# Side-chain swaps in a minibinder against a WxcM-like protein

The target was a WxcM-like domain-containing protein from the bacterial candidate phyla, and the sequence used may cover only one domain of it.

Target sequence: MNNKKSSFYEFEFPQHTDTRGSLVPLEFDENLPFTPKRVYFLHSTPEDMIRGAHSHFIEEEIFMCIAGSCTALIDFDGTGKKEILLDSAQKAIYVGKNVWHEFKNFTPNAILLCLSSVNYLPGESNYELDYEEFQKLN

The binder was a helical miniprotein of 86 residues.

Starting sequence: GKKSPAEEEQEEREHAEMDEILAEALALGERDPEAGTEQFRRRIEESTDRGARHAVRYLRRYIRAGNDTPLSRALLEVAIARLTKR

Predicted structure:
Amino acid sequence: MNNKKSSFYEFEFPQHTDTRGSLVPLEFDENLPFTPKRVYFLHSTPEDMIRGAHSHFIEEEIFMCIAGSCTALIDFDGTGKKEILLDSAQKAIYVGKNVWHEFKNFTPNAILLCLSSVNYLPGESNYELDYEEFQKLN
Amino acid sequence: GKKSPAEEEQEEREHAEMDEILAEALALGERDPEAGTEQFRRRIEESTDRGARHAVRYLRRYIRAGNDTPLSRALLEVAIARLTKR
């Protein structure tokens, strides 16, 4: 049962498009891997800024770049950071426990939406801020 | 990727600046823990992310080396809070 639940995966939400535009529904009990307790978004991120750059021990998250684009840097097994382009409003990544994540290359209009499994939970109980320490845990 | 020589040099300067900030906060905090903690909070907020991460690594090692005090714990919490913005 080593891979019963993956700690990281890419997926897409359904998108419904007609002459009025597009809708991407997020149905908390139907198409999400957890029930969110917190939603936040990043906007107006300066060029060359890196956001995130940590892993969580408790928190699970879904990230979507709902306007513009950015690049996620993901390490889910301690072997190195893998780039994933977020350039479609329906594309999502599930970031589970013990998954290192950073975001860079935000376009000026980028909006990075996050759904989180917990309210804001600061401190060492939830955050690993040192990539080398993160790698040792794998 | 890999850091360029210029990035490595900048990182070293940021680390050195944070070392001074930490030394000053610990010295002040020895006499007045609240003042030391507040000074550190103001200084680290204006620092770079690399500097703040260096502070977390330093304070973890400092505490593990036998300096586990209310002051050192408070400084560590401040450094972590700087990096985890609400």

The site on the target consisted mostly of loops, combining residues between Y120 and E133 with the short segment R51 to A53. Each mutant was compared with the parent sequence, meaning the best design up to that point, and all swaps were made in the binder. The structures, and whether each swap strengthened or weakened binding, were computed predictions that no experiment checked.

## R53Y

R53Y, in helix 3, was predicted to be deleterious. Neither the mutant nor the starting design could be placed reliably on the target, so the comparison was uncertain and no contact explained it.

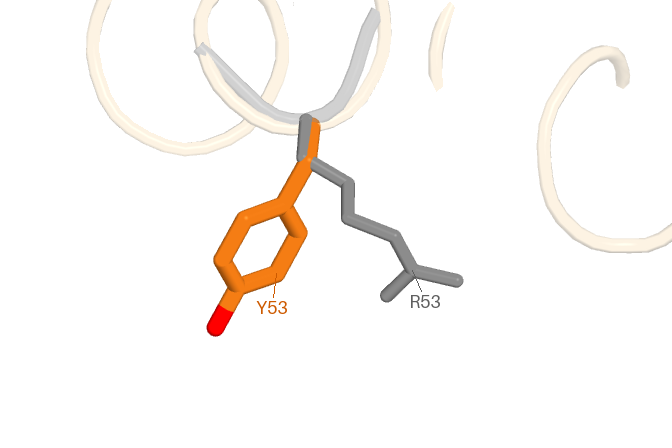
R53Y, with the old binder laid onto the new pose, the old side chain gray and the new one orange; target residues, blue in other close-ups, are too distant to appear. Only one of the repeated predictions is pictured each time, with dashes for its possible hydrogen bonds; some don't hold up in repeat predictions, and the text doesn't count them.

## R60Y+I80F

With R60Y+I80F, predicted binding was weaker. Aromatic rings on helices 3 and 4 left the binding geometry as uncertain as before, and neither swap was kept.

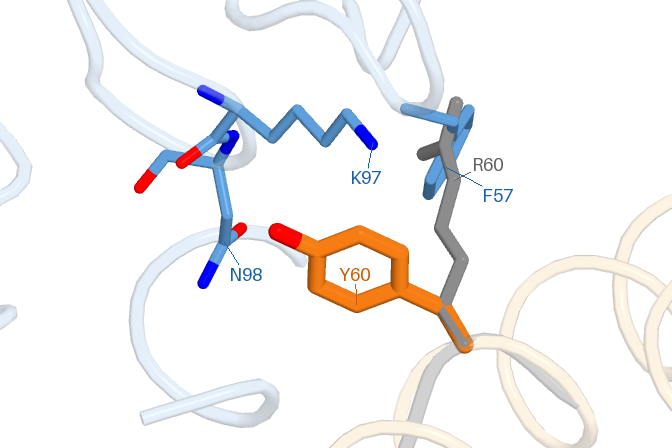
R60Y with target F57, K97 and N98, the old binder laid onto the new pose.

## I80S+T84W

The helix 4 pair I80S+T84W gave weaker predicted binding. One side chain shrank and became polar while the other grew into a large ring, but without a trustworthy model of the complex neither could be blamed.

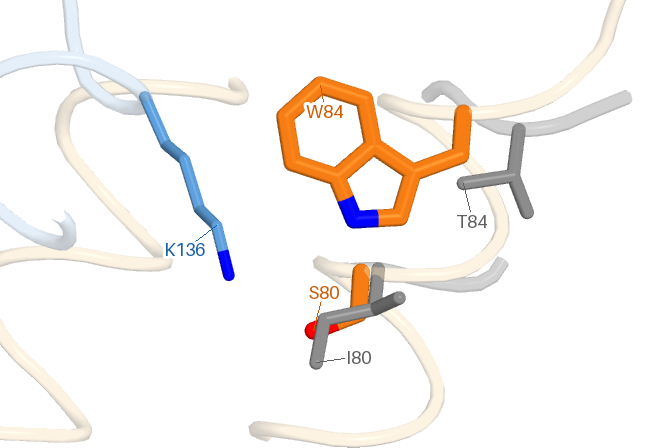
I80S and T84W with target K136, the old binder laid onto the new pose.

## R53H+R86Q

R53H+R86Q was predicted to be deleterious. It removed arginines from helix 3 and the chain end. Lost positive charge may have mattered, although the placement was too doubtful to show this.

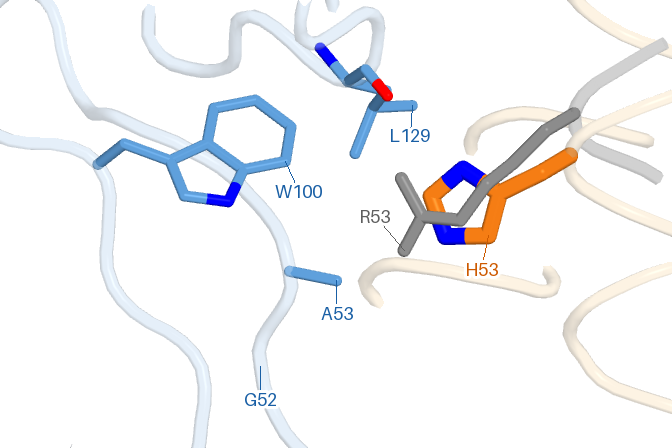
R53H with target G52, A53, W100 and L129.

## D49Q

Predicted binding was weaker after D49Q, which replaced an acid in helix 3 with a neutral amide. There was again no dependable interface to interpret, and the starting design remained the parent sequence.

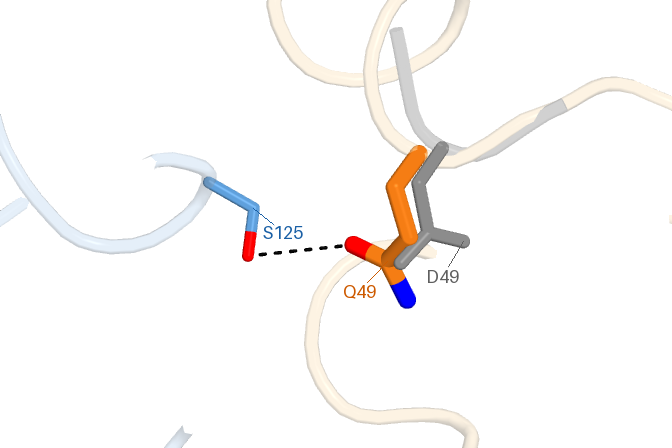
D49Q with target S125, the old binder laid onto the new pose.

## A81D+L83V

A81D+L83V, in helix 4, was predicted to be beneficial, and the mutant became the parent sequence. The binder now had a credible placement, in which D81 hydrogen-bonded to target Y120 and V83 rested against target L129. A carboxylate can accept a hydrogen bond from a tyrosine hydroxyl, as alanine's methyl group cannot, while valine offers leucine a compact nonpolar partner. Since the swaps arrived together, their contributions could not be separated.

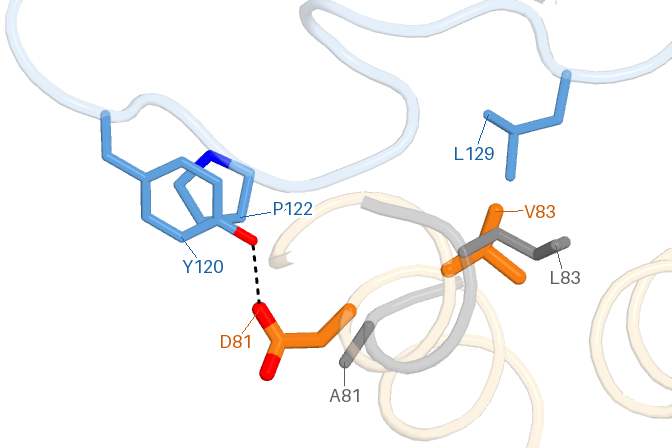
A81D and L83V with target Y120, P122 and L129.

## R53Q

R53Q made predicted binding much weaker. In the parent sequence, binder R53 had hydrogen-bonded to the backbone of target G52, A53 and L129 and lain against A53. With glutamine, the complex was no longer well defined. Arginine's reach and multiple hydrogen-bond donors probably let it span both segments of the site, which a shorter, neutral amide would struggle to do.

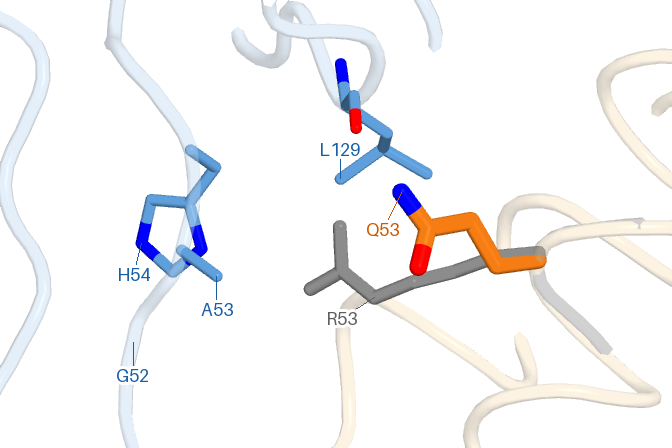
R53Q with target G52, A53, H54 and L129, the mutant laid onto the earlier design's pose.

## L76R

Predicted binding was stronger with L76R, and the swap was carried forward. Leucine at this helix 4 position had only grazed target E124, whereas arginine formed a salt bridge with it, a likely source of the gain. Helix 3 also adjusted. Binder R60 gave up its own bridge to E124 and settled against target E133, binder V56 met target L129, and binder R64 came near the similarly charged target K136.

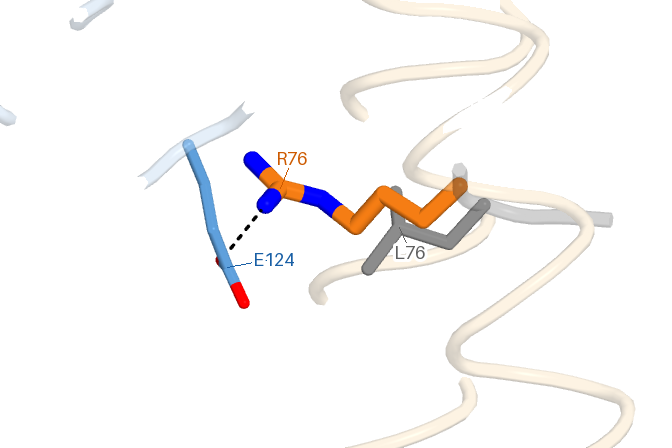
L76R with target E124.

## D81N

D81N was predicted to be deleterious, so aspartate stayed. Binder D81 had made backbone and side-chain hydrogen bonds to target Y120 and sat against Y120 and P122, but asparagine only brushed P122 and G123. The hydrogen bond from binder T84 to Y120 and the salt bridge from binder R73 to target E124 also disappeared. As the two side chains are similar in size, the carboxylate itself seemed to help seat helix 4.

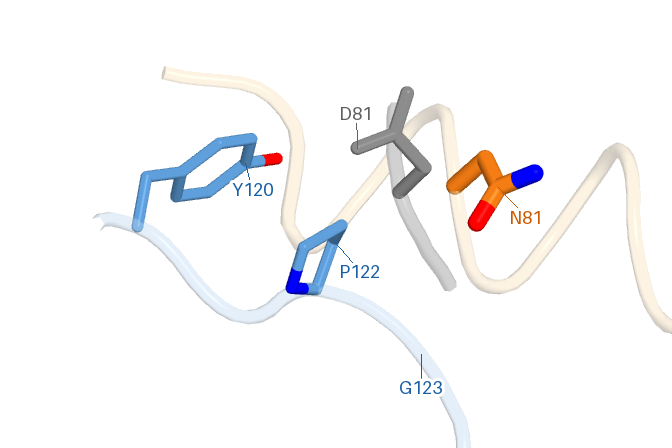
D81N with target Y120, P122 and G123.

## E77Y

E77Y, in helix 4, strengthened predicted binding and entered the parent sequence. The glutamate had placed a negative charge close to target E124. Tyrosine removed that charge and lay against target P122 and G123. Proline and glycine offer a shallow surface suited to an aromatic ring, so both better packing and relief of repulsion may have helped.

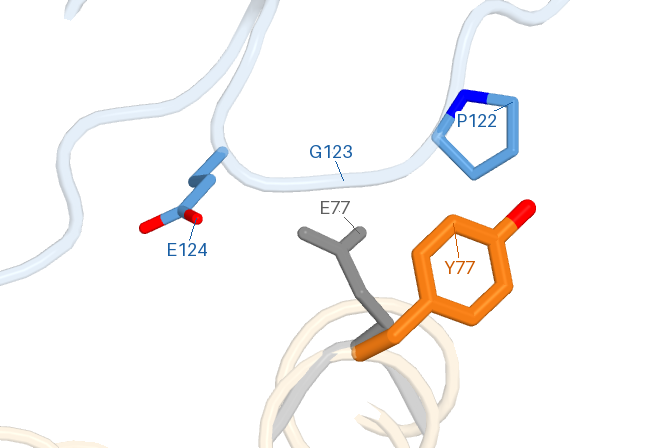
E77Y with target P122, G123 and E124.

## R73Q+Y77P

R73Q+Y77P was predicted to be strongly deleterious. Neither new residue stayed in touch with the target, which cost the R73 salt bridge to target E124 and the ring contact with target P122 and G123. Binder D81 and K85 also lost backbone hydrogen bonds to target Y120. Proline may have distorted helix 4, but its effect could not be separated from the loss of charge.

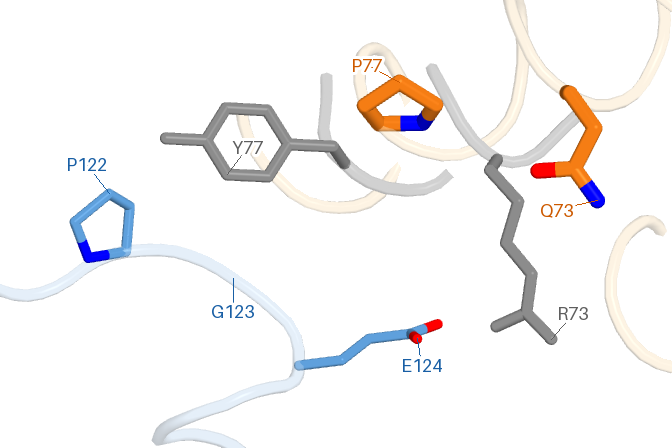
R73Q and Y77P with target P122, G123 and E124.

## R64H+I80N

Much weaker predicted binding followed R64H+I80N. Binder R64 had paired with target E133, and binder I80 had nestled against target G123, E124 and L129. The mutant could not be positioned reliably at all. A polar amide is a poor substitute for a nonpolar packing residue, and histidine is shorter than arginine and mostly neutral, so either swap could have contributed.

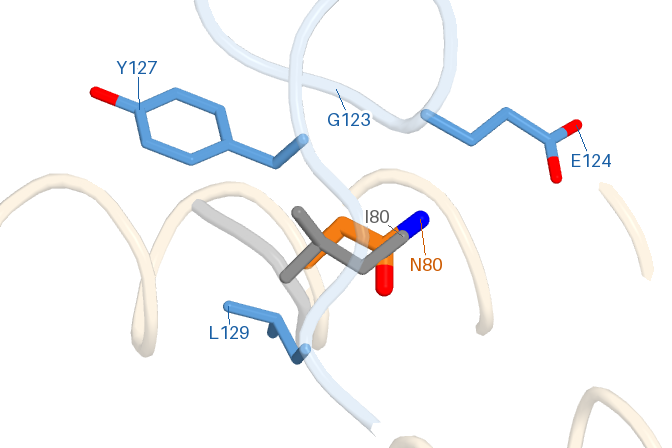
I80N with target G123, E124, Y127 and L129, the mutant laid onto the earlier design's pose.

## R64E

The charge reversal R64E, in helix 3, weakened predicted binding. Arginine had formed a salt bridge with target E133 despite lying near target K136. Glutamate found no lasting partner, not even that lysine, which suggested that the target's acid was the more important neighbor here.

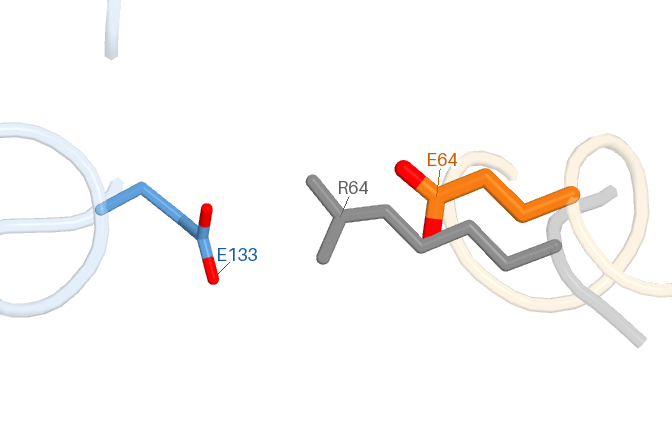
R64E with target E133.

## I44V

I44V was predicted to be neutral and was not retained. Neither residue at this helix 2 position engaged the target consistently, so removing one carbon presumably mattered little to the interface.

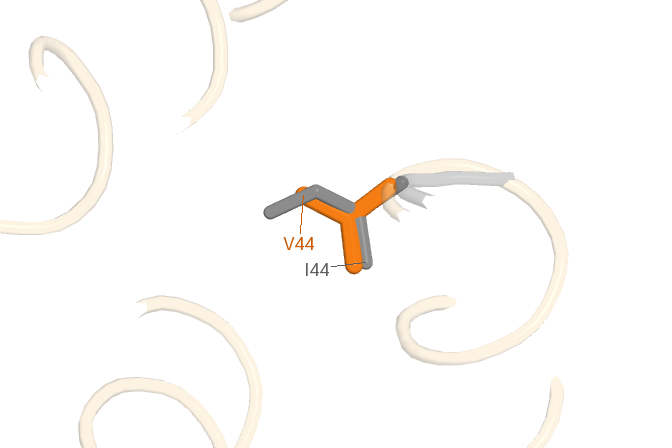
I44V, with no target residue near enough to be drawn.

## I80M

For I80M, predicted binding was weaker. Methionine touched the same target residues as isoleucine, G123, E124 and L129, but the surrounding arginines rearranged. Binder R73 lost its salt bridge to E124, binder R60 gained one while losing its packing against target E133, and binder R76 pressed against E124. The stiffer, branched isoleucine may have held the interface in a better arrangement.

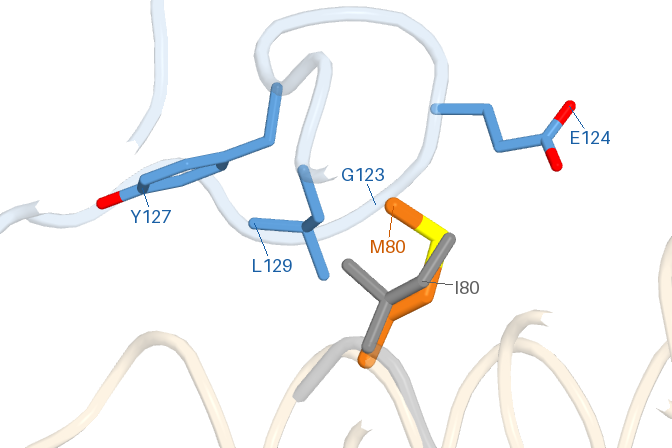
I80M with target G123, E124, Y127 and L129.

## R60E+R86V

R60E+R86V was predicted to be highly deleterious. Binder R60 had formed salt bridges with target E128 and E133, whereas glutamate made no persistent contact. The bridges from binder R64 to E133 and from binder R73 to target E124 vanished too. At the chain end, V86 preserved the backbone hydrogen bond to target R51. Placing an acid opposite acids was therefore the likelier cause, though R60E was not tried alone.

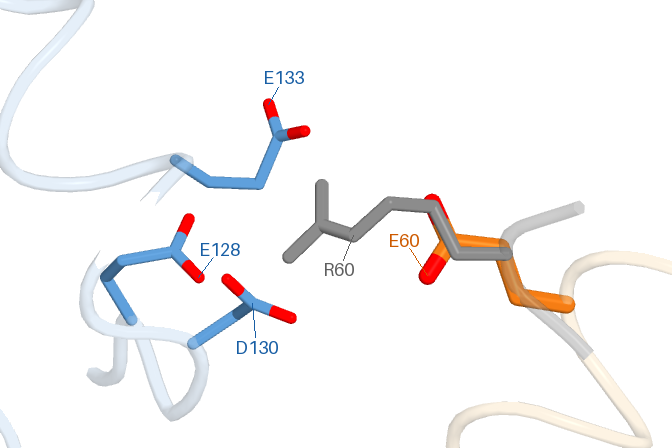
R60E with target E128, D130 and E133.

## S47T+V56S

S47T+V56S gave stronger predicted binding, and both swaps joined the parent sequence. Binder position 47, in a loop, had no regular contact with the target before or after. In helix 3, V56 had leaned on target L129, which serine scarcely reached, and binder T84 also lost contact with L129. Binder R64 no longer lay near the positive charge of target K136, but overall the contacts did not explain the gain.

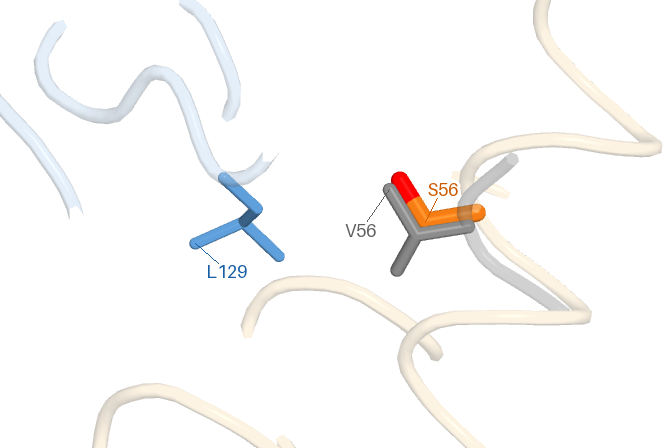
V56S with target L129.

## I80Y

Predicted binding was much weaker with I80Y. Tyrosine kept the contacts with target G123, E124 and L129 and added Y127, while binder K85 ceased to rest on target Y120. These small changes did not account for so large a loss. The ring may have been too bulky for the space that isoleucine occupied.

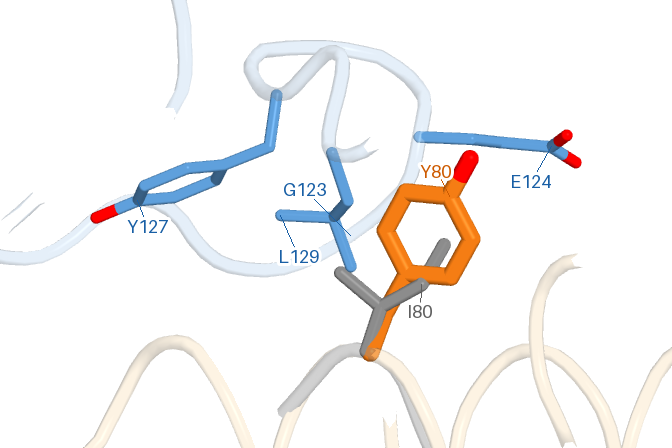
I80Y with target G123, E124, Y127 and L129.

## R57M+T84I

R57M+T84I was predicted to be deleterious and was discarded. In helix 3, methionine lay against target D130 as arginine had. In helix 4, isoleucine kept threonine's contact with target Y127 and also packed against H54, Y120 and L129, but it could not hydrogen-bond to Y120. Binder K85 lost its backbone hydrogen bond to Y120 as well. Broader packing apparently failed to repay these losses, although removing a positive charge beside D130 may also have counted.

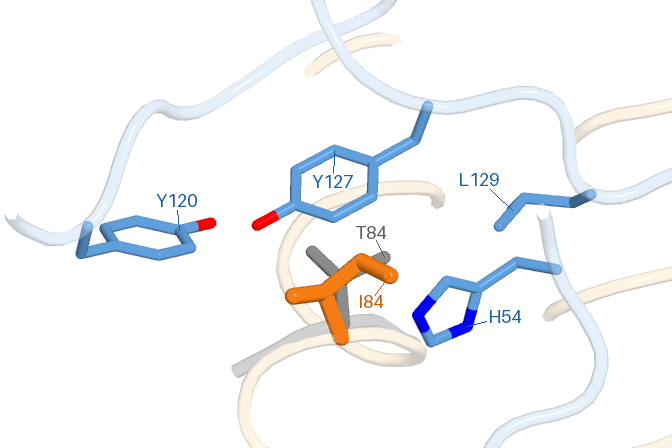
T84I with target H54, Y120, Y127 and L129.

## S47T+V56S+L76R+E77Y+A81D+L83V

The best design overall carried these six swaps. Its predicted binding was much stronger than that of the starting design, and its interface was modelled with confidence.

Final sequence: GKKSPAEEEQEEREHAEMDEILAEALALGERDPEAGTEQFRRRIEETTDRGARHASRYLRRYIRAGNDTPLSRALRYVAIDRVTKR

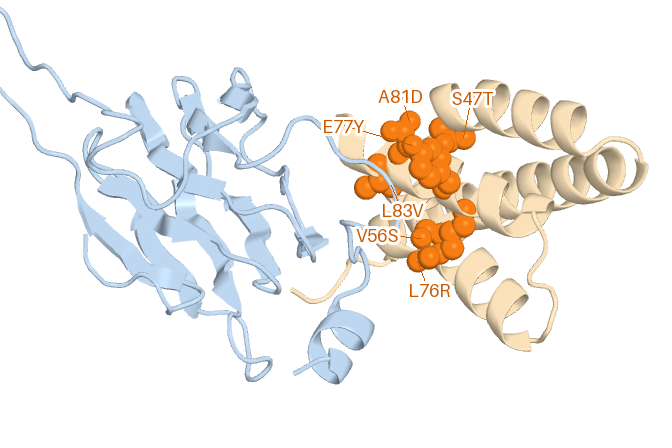
The whole final complex, with the target pale blue, the binder pale orange and the side chains that differ from the start as orange spheres.

The predictions favored a binder that met this target with helices 3 and 4 and offered positive charge to its acidic residues. Binder R73 and R76 paired with target E124, R60 with E128 and E133, and R64 with E133, while R57 lay against D130. Arginine was also preferred at binder position 53, where it hydrogen-bonded to the backbone of both target segments.

Along helix 4, the favored packing residues were tyrosine at 77 against target P122 and G123, isoleucine at 80 against G123, E124 and L129, and valine at 83 against L129. Target Y120 was best served by hydrogen-bonding partners: aspartate at binder position 81, threonine at 84 and the backbone contact of K85. The backbone hydrogen bond between binder position 86 and target R51 formed with either arginine or valine.

The predictions argued against acids at binder positions 60, 64 and 77, against neutral amides in place of R53 or D81, and against a more flexible or bulkier residue at 80. Less directly, since the evidence came from paired swaps, they disfavored a polar residue at 80, proline within helix 4, and trading hydrogen bonds to target Y120 for extra nonpolar contact.